# Mutations in a helical minibinder against an archaeal NAD kinase

The target is NAD kinase from Candidatus Altarchaeales, an enzyme that phosphorylates NAD. Its site spans helices, strands and loops, mixing hydrophobic patches with charged side chains and exposed backbone. All structures and changes in binding described here are computed rather than measured.

Target sequence: MEKKISNVGIVCNPNIVEKEKDFILKVLKQVQNFIKSTNGEILVEHNVYKAIGKFLKCRKCPVKESSIKDMHCDVLLVFGGDGTILHTINAVQDVPVLGINLGKFGFMTDLNKNNASEKLENLFEGNFFIENYDMLNVHDKYNAVNEVVISYKFPARLLDFKIKINKDKNDEVINFSSDGVVVATQTGSTAYSLSLGGPVIHPDANVFVITPMNSFLGNTKPLVVPSDSEIFINIERANEDTFLIIDGKVVEKVNAGDKISVKKSDKAAKFIRFEKTMRCAKIFKI

The starting binder has 64 residues and two helices: SEREYLRISARFLLRQYRRGKRRIDNYFAENPDASPEERQAYEELLDYLLDRFEFALQRYRRSQ

Predicted starting complex, target first:
Amino acid sequence: MEKKISNVGIVCNPNIVEKEKDFILKVLKQVQNFIKSTNGEILVEHNVYKAIGKFLKCRKCPVKESSIKDMHCDVLLVFGGDGTILHTINAVQDVPVLGINLGKFGFMTDLNKNNASEKLENLFEGNFFIENYDMLNVHDKYNAVNEVVISYKFPARLLDFKIKINKDKNDEVINFSSDGVVVATQTGSTAYSLSLGGPVIHPDANVFVITPMNSFLGNTKPLVVPSDSEIFINIERANEDTFLIIDGKVVEKVNAGDKISVKKSDKAAKFIRFEKTMRCAKIFKI
Amino acid sequence: SEREYLRISARFLLRQYRRGKRRIDNYFAENPDASPEERQAYEELLDYLLDRFEFALQRYRRSQ
């Protein structure tokens, strides 16, 4: 209901914070000007605080250091590319993000150096909306924005998979051998799954996709399933070390006989938007 | 170890980038008449895949 932004979190890719210091400082001074009438505060990650905290002293709008997971704010401004945004979303507790692209194209960024001042005015005037994207809950303890992957450390031999798909007490079972398997959300359908021949999924479609990695003779196709399905991945045979990879990050080693559950998460990835964008429409032809 | 997992993560993302690039290059080899707008959209996809790898690589390097 209320769209007033008073507390603002700041995350920046640590490898660009010094290079982009002047731009980040300009944005944060603009933010300070907007929030000082509401007694709001700016929360910054350590690398940002170390680089620019001393330049942002203001009694009415304090700047405080915080880890991403502990940031209690109305919006997170993320300076960086899509990797920085994914890292932030995976760490944050139910806070919408607004990505600021610092010279690279990005699927998840709405701002760049040229439009940042204007869009920040829109943000503080309440002229925005929040988009929610599905996430995967994986192994009952991880959340993924894009995808989960089960794969070897090095491509060496085929894994043998048995995958059970359960919906409304109905089980369907598929078996295949491949270098690995990807389960992707609508958002993730334009990431690794796409490069493996998976379909682009419209963000409003209530489906996920199971995409084999280099299946034998190409006889196994990506399988689209309802997003309210529960997916259970069993590794029946593995000759080498196998890993569970969440949004490109290895989180666990997995073994033959292990059962990995994948389902829609109760958490959603939240983005600040200023206009509806059909990103999937740009790239569905590969 | 955490550092080993960061290294493996970066390698997976590099393979993802390389596979995406190969697939996009093949598409344009088969579709030489693709519009400049279509070419730009796939360049944005490649930049996205590359950025994910670069982020993971930076995390690995900083873990030393």

Each candidate mutates the baseline, the best binder so far. Mutated residues belong to the binder, and their contact partners to the target.

## Asp47→Asn/Asp51→Thr

On helix 2, Asp47 grazes target Phe105, while Asp51 rests on Gly81 and hydrogen-bonds to the backbone of Asp82 and Gly83. These mutations are expected to lower affinity sharply. No reliable pose emerges, but the short, neutral threonine may be unable to replace the carboxylate's backbone bonds.

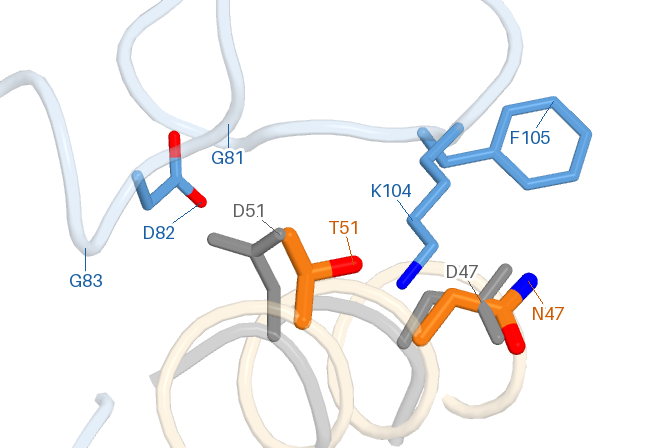
Asp51→Thr/Asp47→Asn is overlaid on the earlier pose near target Gly81, Asp82 and Phe105, with old side chains gray, new ones orange and target residues blue. The close-ups each come from a single predicted structure, whose polar contacts are dashed; some don't hold up in repeat predictions, and the text doesn't count them.

## Gly20→Tyr/Gln40→Lys

Gly20 on helix 1 lightly contacts target Ser195, and Gln40 on helix 2 brushes Phe105. Compared with the baseline, the pair is predicted to reduce affinity greatly. The binder's placement becomes uncertain, possibly because tyrosine cannot fit where glycine sits.

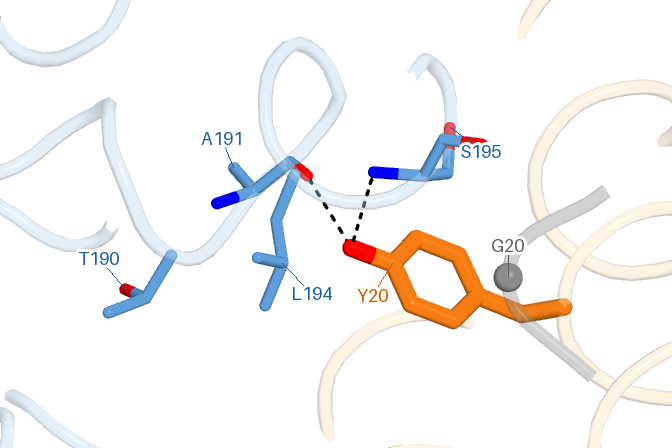
Gly20→Tyr is shown near target Leu194 and Ser195.

## Glu4→Lys/Leu45→Glu

This candidate replaces Glu4, salt-bridged to target Lys153, and Leu45, which lies against Phe107. It is predicted to bind more weakly than the baseline. With no dependable pose, repulsion between lysines and burial of a carboxylate are both plausible causes.

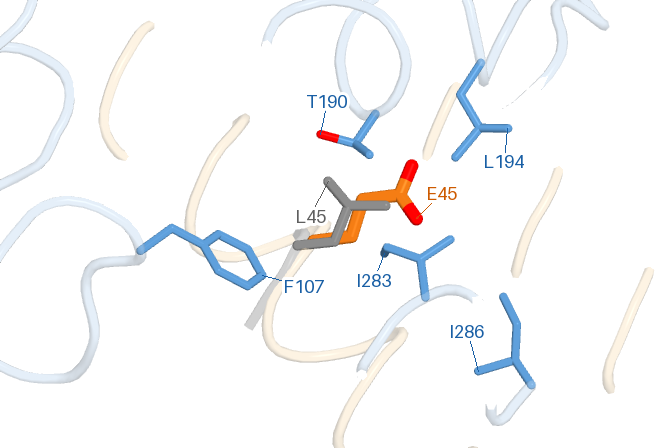
Leu45→Glu is shown with target Phe107, Leu194 and Ile283.

## Arg7→Lys/Leu13→Asn

On helix 1, Arg7 has no lasting partner, and Leu13 touches target Gly248. The resulting candidate is modelled as a tighter binder and becomes the baseline. Lys7 remains unengaged, whereas Asn13 hydrogen-bonds to target Tyr192 and the Gly248 backbone. Satisfying those polar groups probably helps, although neither mutation is tested alone.

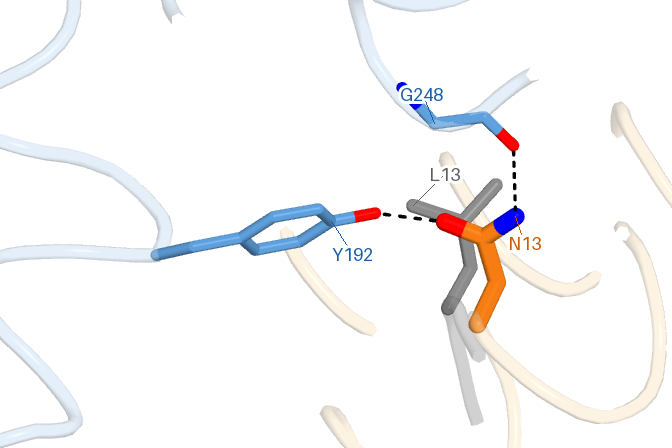
Leu13→Asn is shown with target Tyr192 and Gly248.

## Asn13→Leu/Arg59→Ser

Binder Asn13 links target Tyr192 and Gly248, while Arg59 sits near the similarly charged Lys249. Predicted binding after these mutations is weaker. Leucine touches Gly248 but loses both hydrogen bonds, which may outweigh any relief from replacing Arg59 with an unengaged serine.

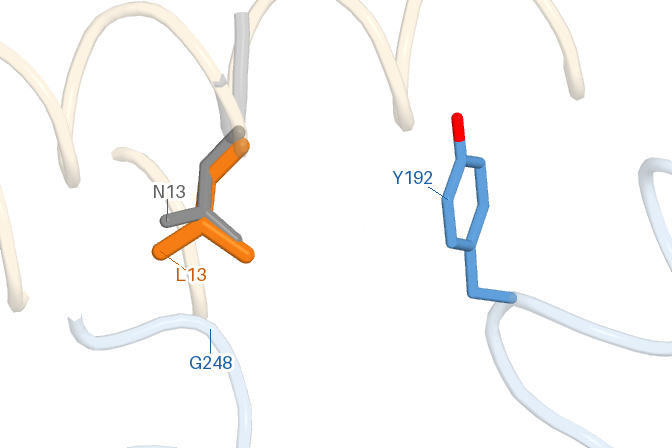
Asn13→Leu is shown with target Tyr192 and Gly248.

## Asp51→Lys/Arg62→Trp

Asp51 bonds to the backbone of target Asp82 and Gly83, and Arg62 leans on Pro14. The mutations are expected to lower affinity substantially. No pose is trustworthy, but lysine's ammonium group cannot accept hydrogen bonds, again suggesting that position 51 needs an acceptor.

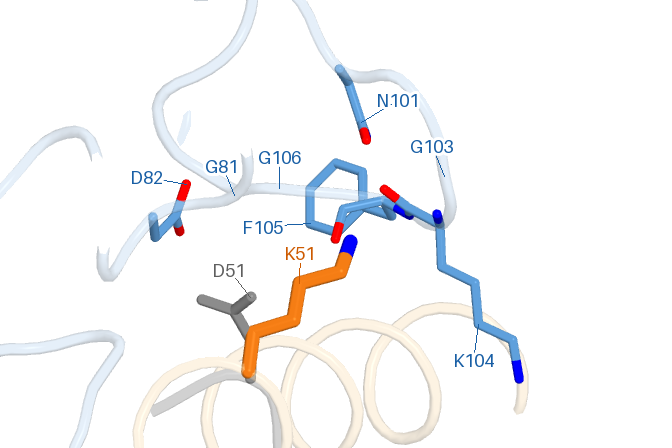
Asp51→Lys is overlaid on the earlier pose near target Gly81, Asp82 and Lys104.

## Leu45→Phe/Gln58→Glu

Leu45 now contacts target Ala191 and Leu194, while Gln58 hydrogen-bonds to target Asn13 and touches Asn15. The pair is predicted to roughly preserve affinity and is not carried forward. Phe45 meets target Phe107, Leu194 and Ile283, and Glu58 keeps only the Asn15 contact. The hydrophobic patch apparently accommodates a larger side chain.

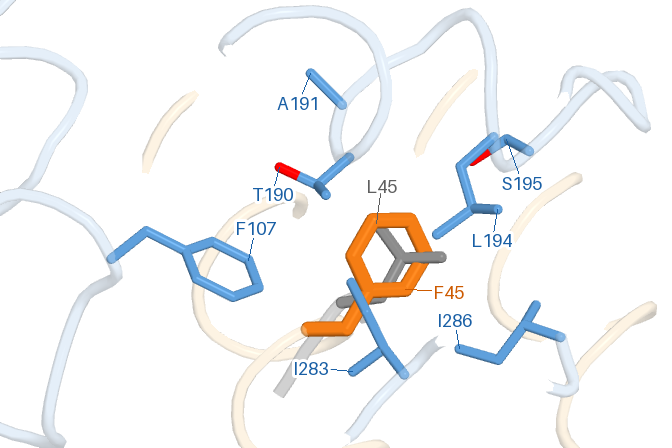
Leu45→Phe is shown among target Phe107, Leu194 and Ile283.

## Phe12→Ile/Leu49→Phe

This candidate changes Phe12, nestled against target Val149, Tyr192 and Ile245, and Leu49, which also meets Tyr192. It is predicted to bind far more weakly. Its placement is unresolved, so losing the ring at position 12 and crowding at 49 both remain possible explanations.

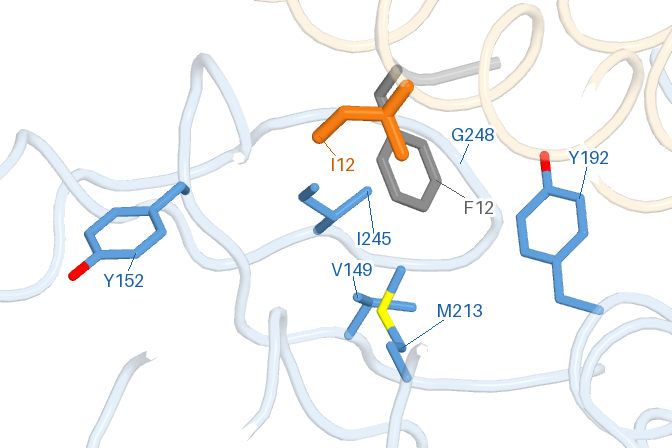
Phe12→Ile is overlaid on the earlier pose near target Val149, Tyr192 and Ile245.

## Phe12→Thr/Ala41→Glu

Phe12 occupies that same hydrophobic patch, and Ala41 touches target Ile283. The result is modelled as a much looser binder, without a reliable pose. Threonine probably underfills the patch, while glutamate may bring charge against a nonpolar surface.

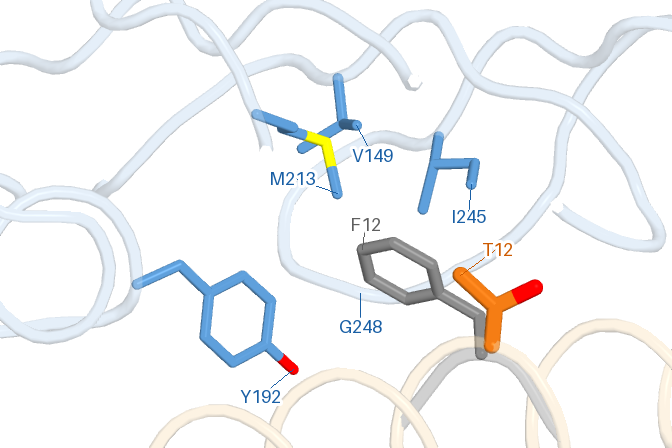
Phe12→Thr is overlaid on the earlier pose near target Val149, Tyr192 and Ile245.

## Arg19→Lys/Arg23→Asp

On helix 1, Arg19 forms a salt bridge with target Asp179, and Arg23 bonds to the Ser195 backbone. Computed binding after mutation is about the same, so the baseline stands. Lys19 only grazes target Asn214 and Asp23 has no steady partner, suggesting that both arginine contacts are dispensable.

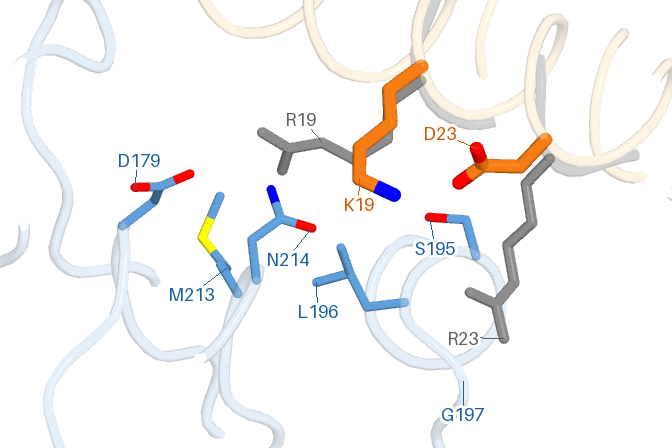
Arg19→Lys/Arg23→Asp is shown with target Asp179, Ser195 and Asn214.

## Tyr48→Gln/Arg52→Gly

Tyr48 contacts target Asp82, Phe107 and Ala191 and hydrogen-bonds to Asn146. Arg52 meets target Leu86 and bonds to the Asp247 backbone. These mutations are expected to lower affinity greatly. Gln48 retains only Phe107, and Gly52 has no lasting contact. Lost packing and hydrogen bonds probably contribute, and glycine may also destabilize helix 2.

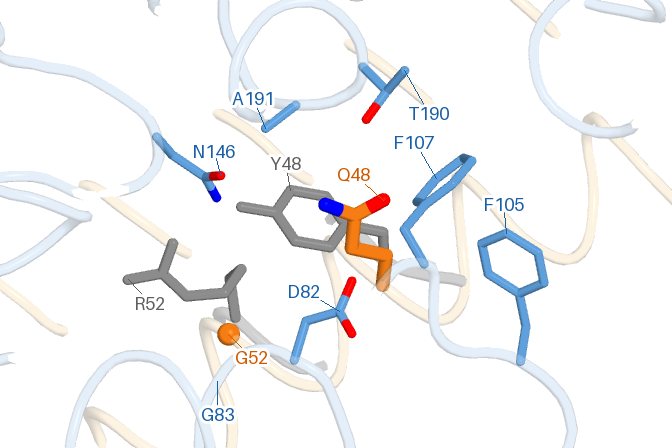
Tyr48→Gln/Arg52→Gly is shown with target Asp82, Phe107 and Asn146.

## Arg11→Trp/Asn13→Leu

Arg11 lies near the positive target Lys153, and binder Asn13 bonds to Tyr192 and Gly248. Against the baseline, the pair is predicted to reduce affinity sharply. Trp11 settles against target Lys153 and Phe154, but Leu13 forfeits both hydrogen bonds and binder Glu4 loses its salt bridge. The added packing apparently fails to compensate.

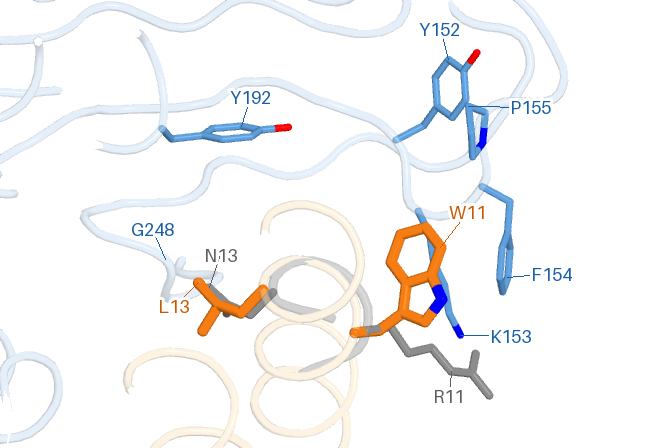
Arg11→Trp/Asn13→Leu is shown with target Lys153, Phe154, Tyr192 and Gly248.

## Tyr48→His/Arg59→Glu

This candidate replaces Tyr48, which engages target Asp82, Phe107, Asn146 and Ala191, and Arg59, beside Lys249. It is predicted to bind more strongly and becomes the baseline. His48 hydrogen-bonds to target Asp82, and Glu59 forms a salt bridge with Lys249. Keeping a polar ring and turning repulsion into attraction may both help.

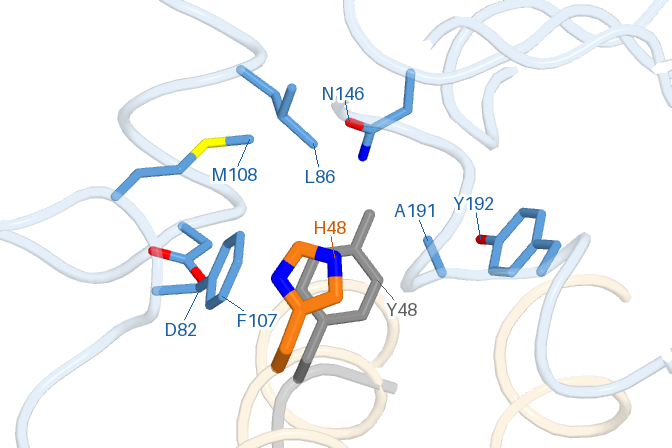
Tyr48→His is shown with target Asp82, Phe107 and Asn146.

## Ile8→Trp/Phe12→Trp

Ile8 touches target Lys153, Phe243 and Val250, while Phe12 meets Val149, Tyr192, Ile245 and Gly248. The candidate is modelled as about as tight a binder as the baseline, which stays. Trp12 keeps the same partners, consistent with an aromatic preference. Trp8 exchanges target Val250 for Phe154, and contacts lost by binder Glu4 and Tyr5 may offset any gain.

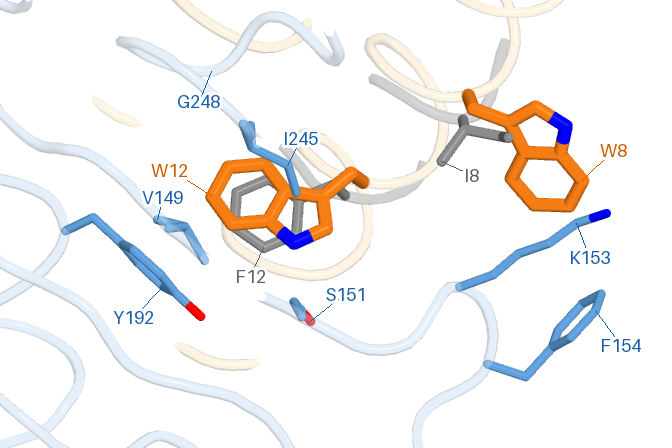
Ile8→Trp/Phe12→Trp is shown with target Lys153, Phe154, Tyr192 and Ile245.

## Arg11→Asn/Arg15→Tyr

Arg11 rests on target Phe154, while Arg15 touches Pro155 and bonds to the Lys153 backbone. Predicted binding afterwards is essentially unchanged, and neither mutation is kept. Asn11 and Tyr15 preserve the packing without the backbone bond, suggesting that this target loop tolerates varied partners.

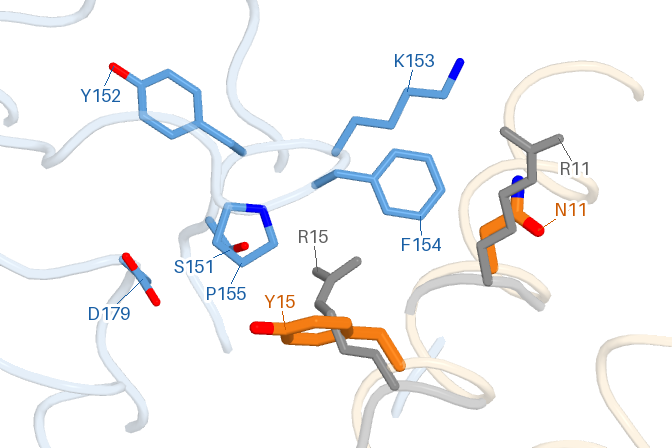
Arg11→Asn/Arg15→Tyr is shown with target Lys153, Phe154 and Pro155.

## Tyr5→Asp/Phe12→Met

Tyr5 covers target Phe243, Val250, Val251 and Glu252 and bonds to the Lys253 backbone, while Phe12 fills the patch beside Tyr192. The mutations are expected to lower affinity severely. Asp5 keeps only target Val250, Met12 keeps only Ile245, and binder Asn13 loses its bond to Tyr192. Neither replacement seems to match a ring's broad surface.

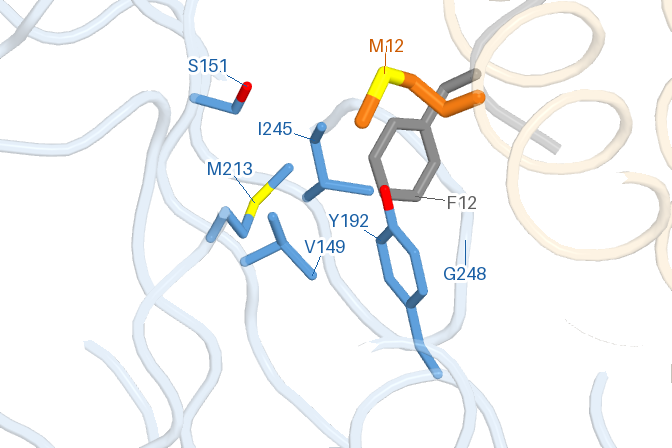
Phe12→Met is shown with target Val149, Tyr192 and Ile245.

## Gln16→Met/Gln58→Gly

Gln16 contacts target Tyr192. Gln58 hydrogen-bonds to target Asn13 and Asn15 and touches Pro14. The pair is predicted to enhance affinity and is kept. Met16 reaches both target Tyr192 and Leu196, plausibly extending the hydrophobic contact. Gly58 only brushes target Asn15, which gains hydrogen bonds from binder Arg62 and the Glu54 backbone, so either mutation may contribute.

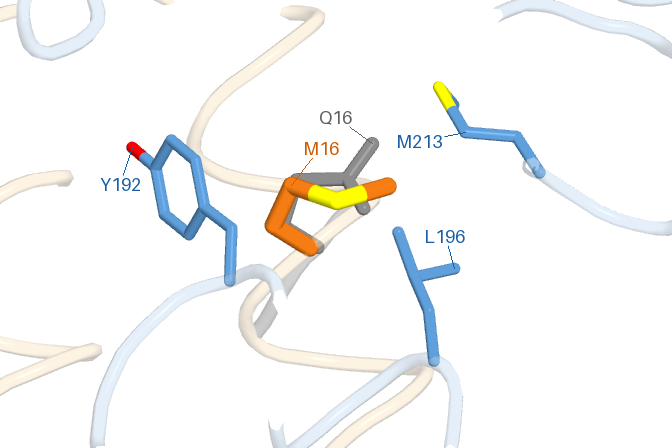
Gln16→Met is shown with target Tyr192, Leu196 and Met213.

## What the target favors

The best design carries Arg7→Lys/Leu13→Asn/Gln16→Met/Tyr48→His/Gln58→Gly/Arg59→Glu. It has a confidently modelled interface and is predicted to bind far better than the start.

Final sequence: SEREYLKISARFNLRMYRRGKRRIDNYFAENPDASPEERQAYEELLDHLLDRFEFALGEYRRSQ

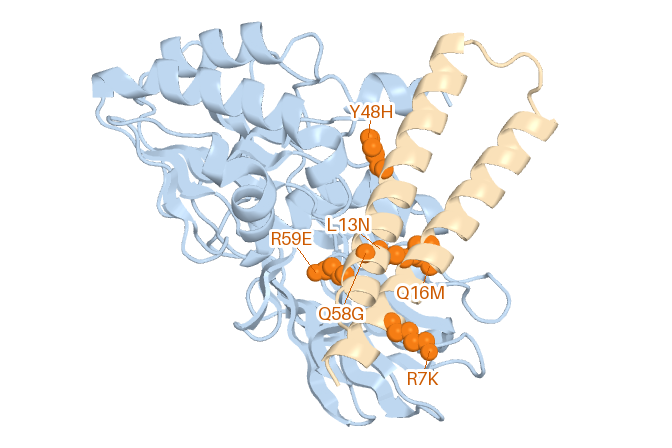
The final complex shows the target in pale blue and the binder in pale orange, with side chains that differ from the start as orange spheres.

Because mutations come in pairs, individual preferences are inferred. On helix 1, the predictions favor surrounding target Tyr192 with an aromatic ring at binder position 12, a hydrogen-bonding asparagine at 13 and a hydrophobic methionine at 16. They also favor keeping binder Tyr5 against the target strand around Val250.

On helix 2, they favor a nonpolar residue at 45, a polar ring at 48, aspartate at 51 and arginine at 52 for bonds to the target backbone, and an acid at 59 opposite target Lys249. Binder positions 15, 19, 23 and 58 appear more permissive. The predictions argue against nonaromatic residues at 12, leucine at 13, bulk at 20 or 49, acids at 5, 41 or 45, and glycine at 52.